Researcher: The target is a putative quinol monooxygenase from Alphaproteobacteria, with this sequence: MVSLMAIIRCKPGSVETVLGALLAVGDYVKAHEAGTLDYVVIRSTDDPSILITQERFADAAAMTAHNDGDGSKAFFSATIGLLGEVTVHVGDVVNAVSAKR

The starting nanobody is: QVQLVESGGGLVQAGDSLRLSCAASGRTLSSITFAWFRQAPGKEREFVAAISGIGGITYYADSVRGRFTISKDNAKNTVNLRMNSLKSEDTAIYYCAATNKYSFFKVYYPEFYQYWGQGTQVTVSS

Predicted complex (target, then binder):
């Protein structure tokens, strides 16, 4: 099981457009990507120019299918000129714990 | 740690084609941005082409647009540069570079890339 985190710095005035593009990726994932197990979009409360994704894939092939897929291509097409630097970290899931309520 | 090894360089005639390969190890290509840079004697390292990890977005220097094609092969863990219609001014050492970052405007700069190959010589004679 593979996890990906993207830290996306948006240019001034572009956060809402980039956020909308990330939500559209989420819609594509739900409709088309069985191997994308989680897709979480996060607005930073500390820096309003930062959006974060937390993504979980069944394996490296599922991550590659997402990264090379039409949802990801559409995101970058929609956000041309709107992004600053994006940093991507990929790792294996070592442990995951959820508290019961 | 990413290890990059270039291959496919050589001596060719003007107008010929050549295909460079960059073999990557240690990481999956789909999350890594790759670029080719070149350096002629006495000149600074110059951007040639890049391909983003996510989305597969390609970038080209104006001097090579329409002649060179960057692509990646995730099954072979290679990034390729197909060079058509070679000119004497394409003579240089060609370097493969990689980073876990993406930036629409920073992909052109050598400082953006964390990992570098040792280079392969391309010589184009008239």

Modeller: All the structures and binding changes here are computed predictions, not experimental observations.

Researcher: How does S30L+S31W stack up against the parent, meaning our best design so far?

Modeller: Far behind it in predicted binding. In the binder's CDR1, S30 hydrogen-bonds to target T64 and N67, while S31 only grazes N67, V88 and V90. The candidate has no reliable placement. Leucine lacks serine's hydroxyl and tryptophan may crowd the site, but their effects can't be separated.

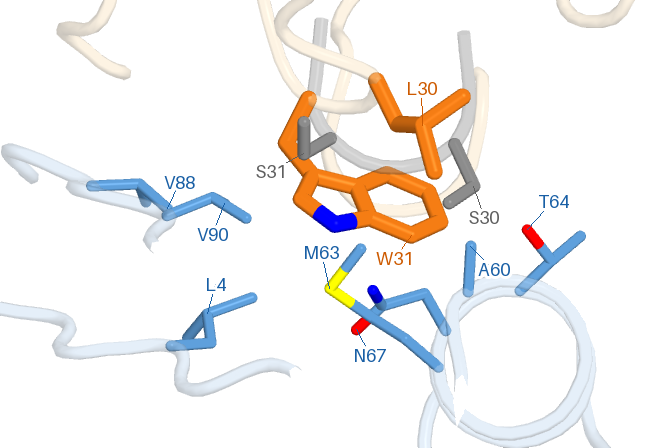
S30L+S31W near target T64, N67 and V90, with old side chains gray, new ones orange and target residues blue. These views use one predicted model apiece and draw its polar contacts as dashes; the text follows the consensus of the predictions, so the two can differ.

Researcher: Is S30H+S103L a stronger binder?

Modeller: No, it's predicted to be much weaker. Histidine puts a ring where S30 fits against target T64, and leucine enlarges a CDR3 serine that only brushes target G84 and E85. Either might be too bulky, but the binding mode is too uncertain to tell.

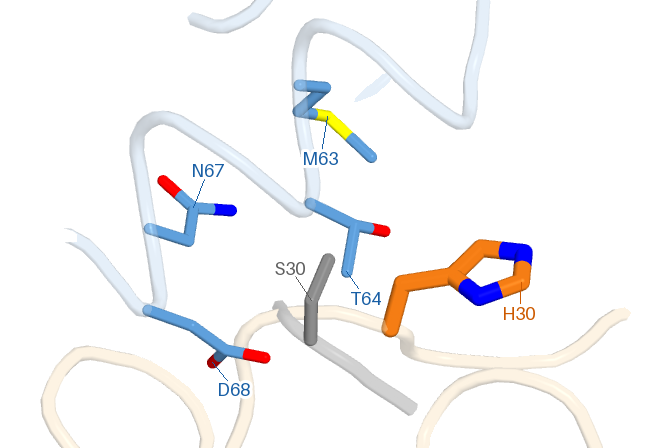
S30H, overlaid on the parent's pose, near target T64, N67 and D68.

Researcher: What verdict would you give K101N?

Modeller: Strongly unfavourable; modelled binding drops sharply. K101 in CDR3 lies against target E85 and forms a salt bridge with it. Asparagine is shorter and neutral, and no dependable pose emerges. Since this substitution comes alone, I infer that lysine's charge, reach or both matter.

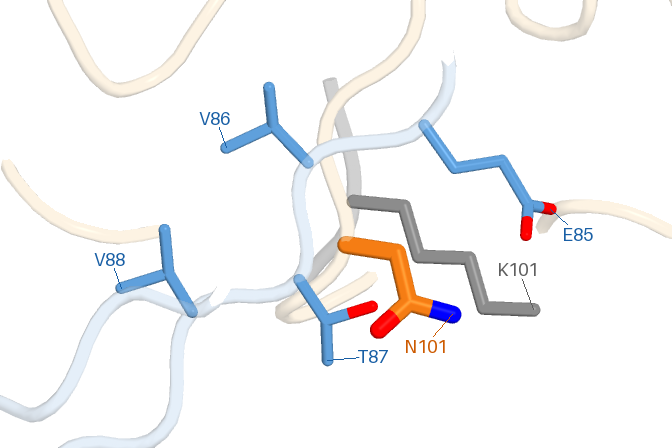
K101N beside target E85 and T87.

Researcher: Does G55L+F105L cost us anything?

Modeller: Yes, a great deal of predicted binding. G55 in CDR2 makes a backbone-to-backbone hydrogen bond with target N67, and F105 in CDR3 rests on target K11. The candidate doesn't dock convincingly. Glycine may allow a turn that leucine resists, though the two substitutions share the result.

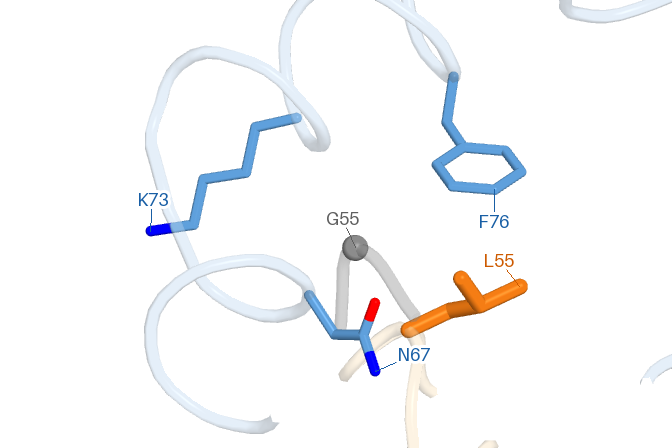
G55L near target N67, K73 and F76.

Researcher: Is I54L predicted to bind more strongly?

Modeller: No, it appears to bind more weakly. Both isoleucine and leucine at this CDR2 position nestle against target N67, F76 and V88, so the contacts don't explain the loss. Isoleucine branches closer to the backbone, which may suit the pocket or the loop better.

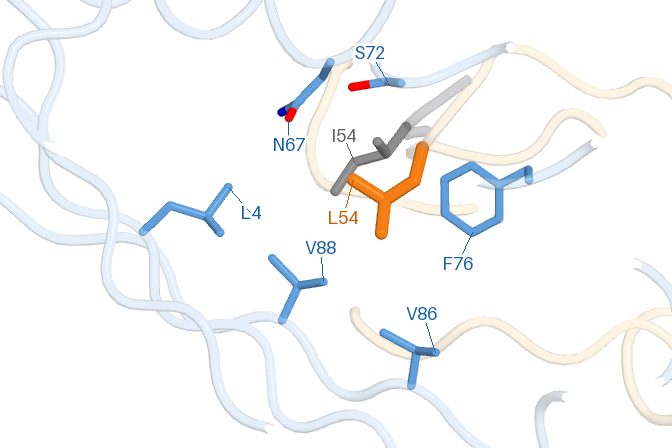
I54L among target N67, F76 and V88.

Researcher: Where does S30R+G55R stand against the parent?

Modeller: Well behind it, with a large predicted loss. Binder S30 and G55 both hydrogen-bond to target N67, on a helix, and with arginines in their place the model can't settle on a pose. Long, charged side chains may not fit where small residues approach so closely.

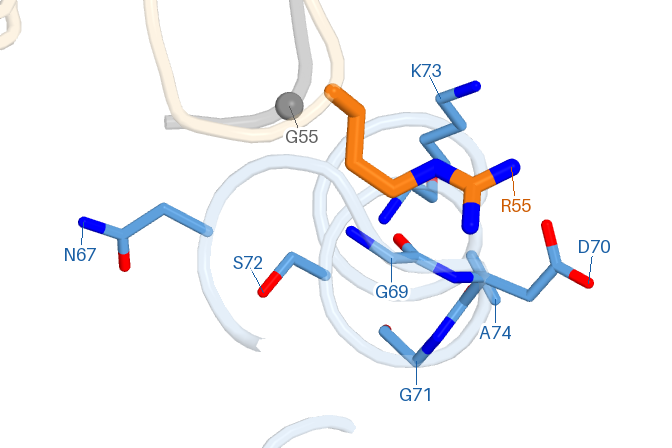
G55R, overlaid on the parent's pose, near target N67, S72 and K73.

Researcher: Does S31M make a stronger binder?

Modeller: No, a much weaker one in the model. Binder S31 has only glancing contact with target N67, V88 and V90. Methionine might seem a good partner for those valines, yet its complex is poorly defined. Light contact evidently needn't mean spare room, and this position probably needs a small residue.

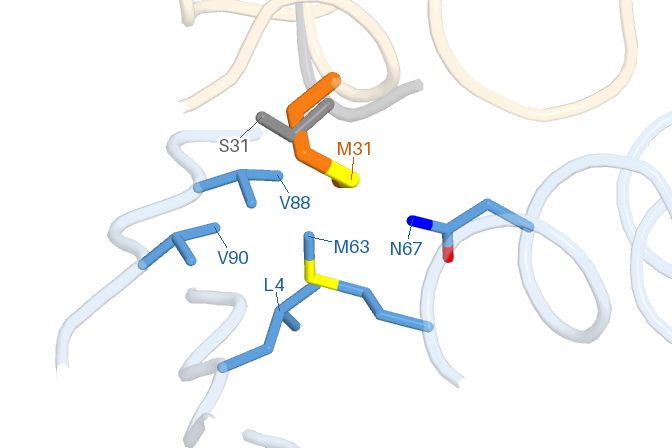
S31M near target M63, N67, V88 and V90.

Researcher: What's your verdict on L29V?

Modeller: Favourable; predicted binding goes up. Neither residue at this CDR1 position contacts the target consistently, and neighbouring S30 even loses its side-chain hydrogen bond to target N67. The contacts don't account for the gain, though the smaller valine may help the loop sit differently. L29V is carried forward into the new parent.

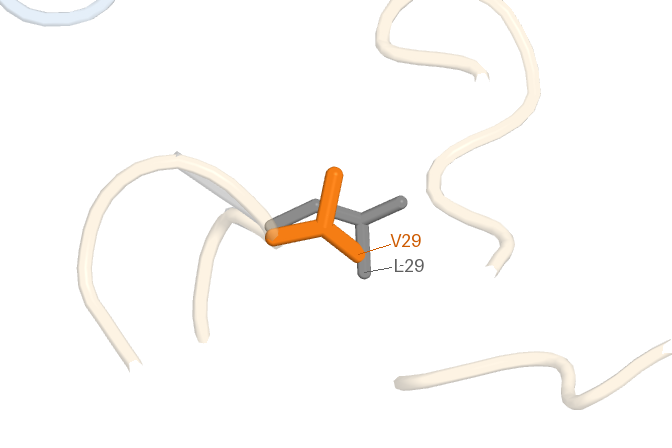
L29V, with no target residue close enough to draw.

Researcher: Do we lose anything with S103T?

Modeller: Yes, computed binding falls steeply. Binder S103 skims target G84 and E85, whereas threonine presses against E85. Elsewhere, binder S31 gains contact with target V90, and binder F105 leaves target K11. These shifts don't clearly explain such a drop, but the added methyl may nudge CDR3 out of position.

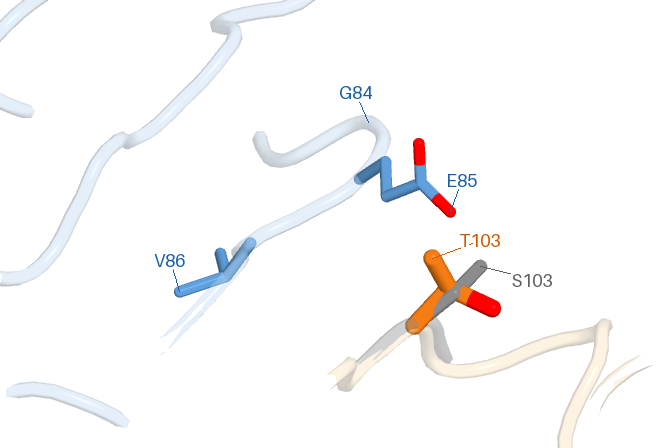
S103T beside target G84, E85 and V86.

Researcher: Is G55P+Y102R expected to bind more strongly?

Modeller: No, it appears far weaker, with no trustworthy pose. Proline restricts the backbone where binder G55 bonds to target N67. In CDR3, Y102 lies against target F76 and V86 and pairs with the V86 backbone, so arginine brings charge to a hydrophobic patch. Either change could be responsible.

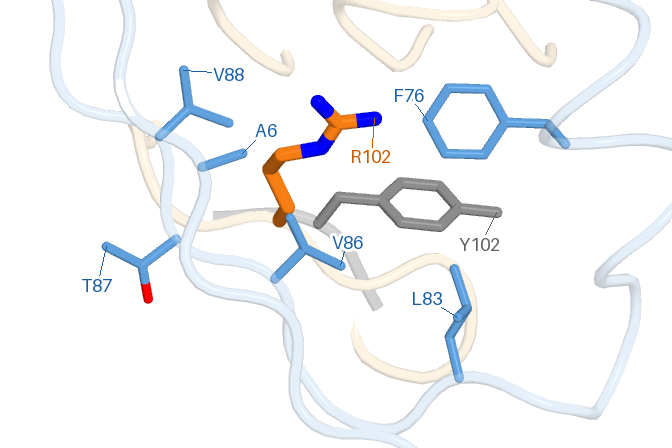
Y102R, overlaid on the parent's pose, near target F76, L83 and V86.

Researcher: How does Y102W+Y108R compare with the parent?

Modeller: Ahead of it in predicted binding. Binder W102 keeps the backbone hydrogen bond to target V86 but loses tyrosine's packing with F76 and V86. Position 108 in CDR3 has no lasting target contact as either residue, and binder F105 comes away from target K11. Nothing here explains the gain or assigns it to one substitution. Both join the parent.

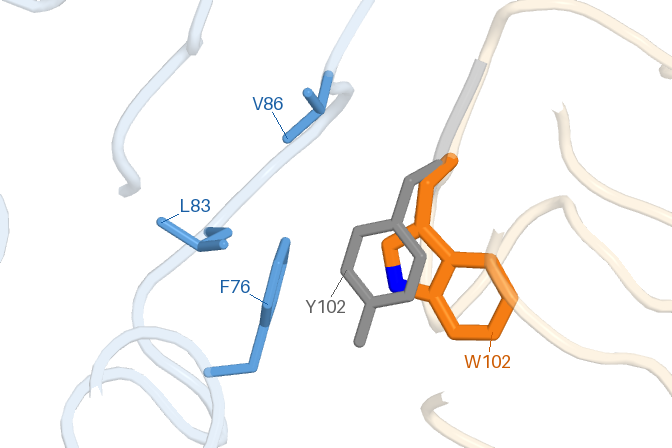
Y102W near target F76, L83 and V86.

Researcher: Is G53K+W102F a stronger binder?

Modeller: No, it's modelled as far weaker. G53 in CDR2 sits at the fringe of target N67 and D68, and binder W102 bonds to the V86 backbone. Lysine could in principle pair with D68, and phenylalanine stays aromatic, yet no credible complex results. Crowding at 53 is plausible but untested on its own.

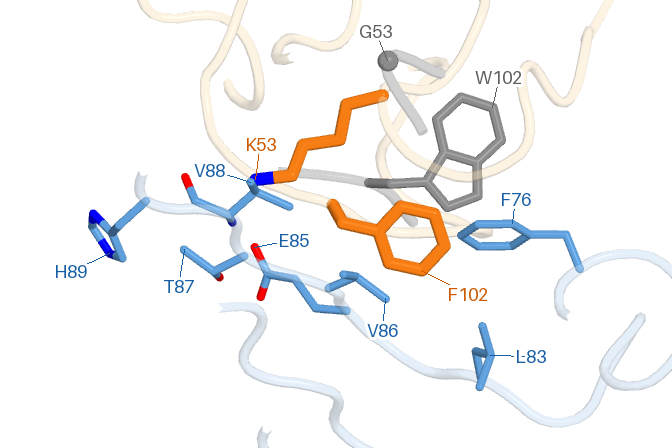
G53K+W102F, overlaid on the parent's pose, near target F76, V86 and V88.

Researcher: How would you judge S103Y+F112V?

Modeller: Very unfavourable; expected binding goes down sharply. Both CDR3 residues make only faint contact with target E85, and the candidate's placement is unresolved. Given S103T, I suspect tyrosine is too large, though removing the F112 ring could also unsettle the loop.

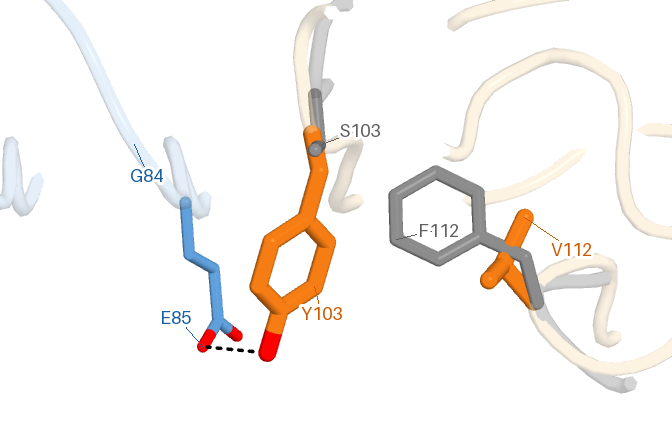
S103Y+F112V near target G84 and E85.

Researcher: Is there a cost to I54L+K101E?

Modeller: Yes, a heavy one in predicted binding, and the pose becomes unreliable. Binder I54 fits against target N67, F76 and V88, while binder K101 lies along T87 and salt-bridges to E85. Glutamate would be expected to repel E85, but I54L already hurt alone, so both may contribute.

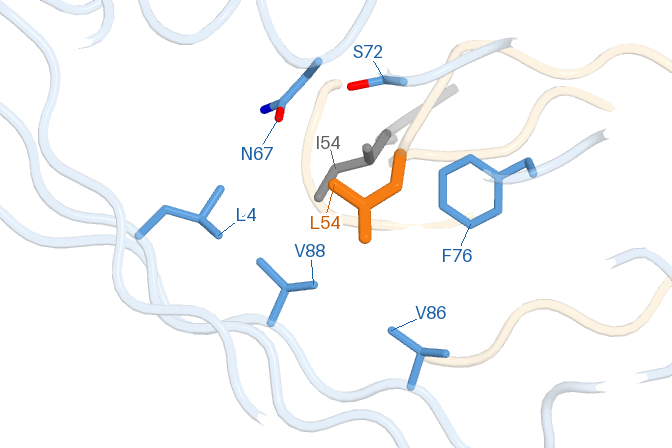
I54L near target L4, N67, F76 and V88.

Researcher: Is I57V+F105K predicted to bind more strongly?

Modeller: Yes, it appears stronger. Valine in CDR2 keeps isoleucine's contact with target F76. Binder F105 no longer has a persistent target contact, and lysine adds none. Replacing a possibly exposed ring with a charge might help, but the contacts leave the gain unexplained and neither substitution is isolated. The parent takes on both.

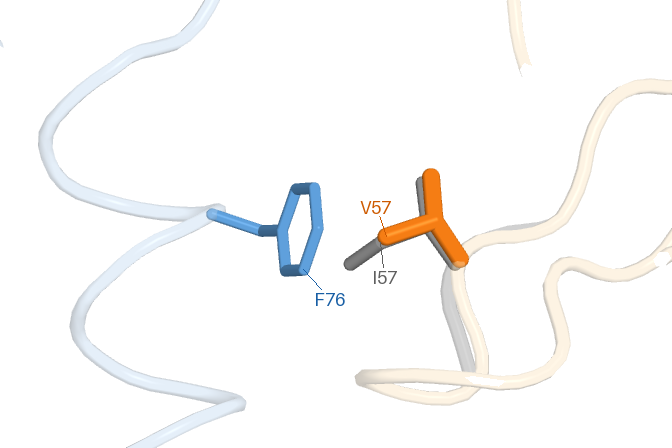
I57V beside target F76.

Researcher: How does I54V measure up?

Modeller: Roughly level in modelled binding, so the parent keeps isoleucine. Binder I54 now touches target L4, N67, F76 and V88, and valine retains only N67 and F76. Since leucine kept its contacts and fared worse, branching next to the backbone, which valine shares with isoleucine, may matter more than reach.

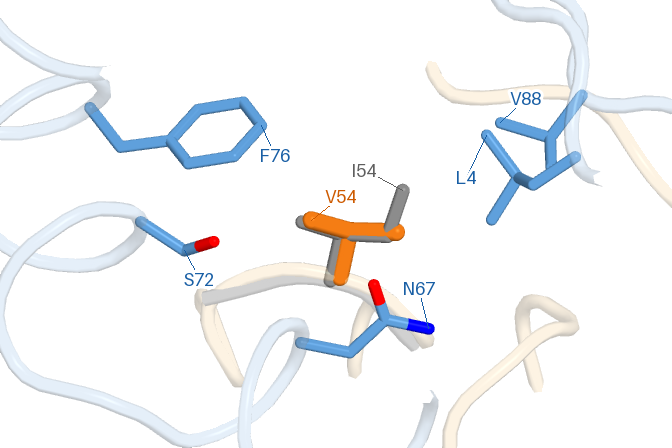
I54V among target L4, N67, F76 and V88.

Researcher: Does G53Q+K101T give a stronger binder?

Modeller: No, it's predicted to be much weaker. Binder Q53 leaves glycine's spot by target N67 and D68 to meet V88 and hydrogen-bond to the V86 backbone. Binder T101 still touches target E85 and T87, but trades the E85 salt bridge for a hydrogen bond to T87. Binder K72 also loses its salt bridge to target D68, and binder N100 loses a hydrogen bond to the V88 backbone. The new contacts apparently can't replace the old ones.

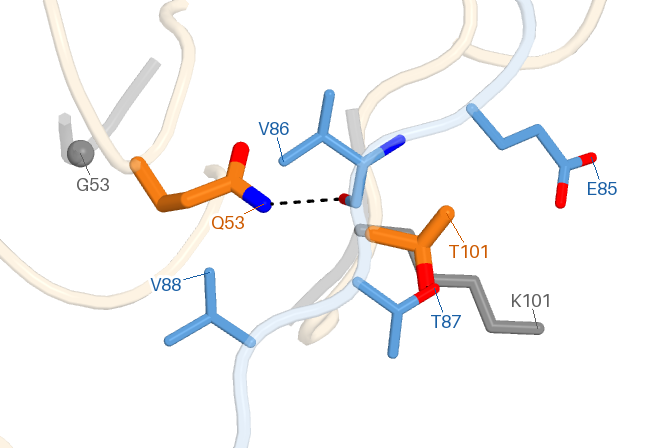
G53Q+K101T along target E85, V86, T87 and V88.

Researcher: And your verdict on S30H+K106R?

Modeller: Strongly unfavourable; computed binding goes well down. Binder H30 preserves serine's contacts with target T64 and N67, and R106 in CDR3 preserves lysine's salt bridge to target E85. However, binder K101 loses its own bridge to E85. Arginine may be displacing it, although histidine can't be cleared.

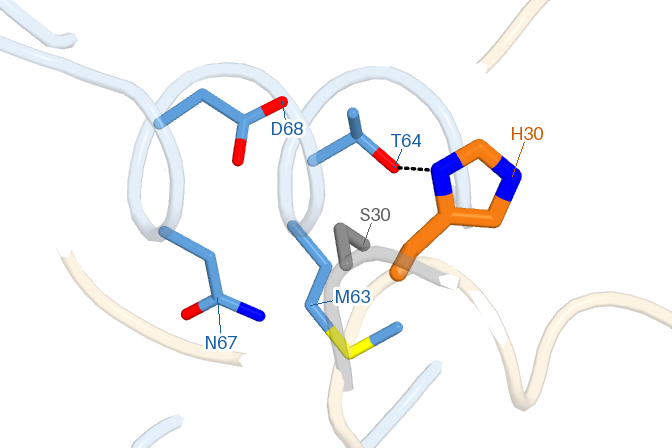
S30H near target M63, T64, N67 and D68.

Researcher: Which design comes out best overall?

Modeller: The one carrying L29V+I57V+Y102W+F105K+Y108R, which has a confidently modelled interface and is predicted to bind far better than the start. Its sequence is: QVQLVESGGGLVQAGDSLRLSCAASGRTVSSITFAWFRQAPGKEREFVAAISGIGGVTYYADSVRGRFTISKDNAKNTVNLRMNSLKSEDTAIYYCAATNKWSFKKVRYPEFYQYWGQGTQVTVSS

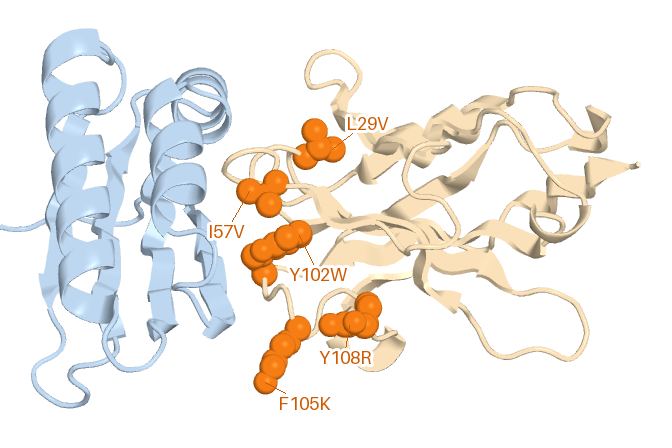
The final complex, with the target pale blue, the binder pale orange and side chains that differ from the start as orange spheres.

Researcher: What does this target want from a binder?

Modeller: The predictions favour a binder that spans its helices and the neighbouring strand. Along the strand, binder N100 and W102 pair with the backbones of target V88 and V86, while K101 and K106 offer positive charge to target E85. Every candidate that replaces K101 or loses its salt bridge fares much worse.

On the helical side, binder S30 and G55 hydrogen-bond to target N67, S30 also bonds to target T64, and framework K72 and N74 engage target D68. Target F76 appears to suit compact, branched hydrophobic residues, with isoleucine or valine at binder positions 54 and 57.

The predictions argue against leucine at binder position 54 and against enlarging S31 or S103. They also favour leaving S30, G53 and G55 small, though that evidence comes only from paired substitutions. The predicted gains come from candidates that preserve the backbone pairing and salt bridges while changing residues with little direct contact, sometimes alongside a conservative swap at the interface.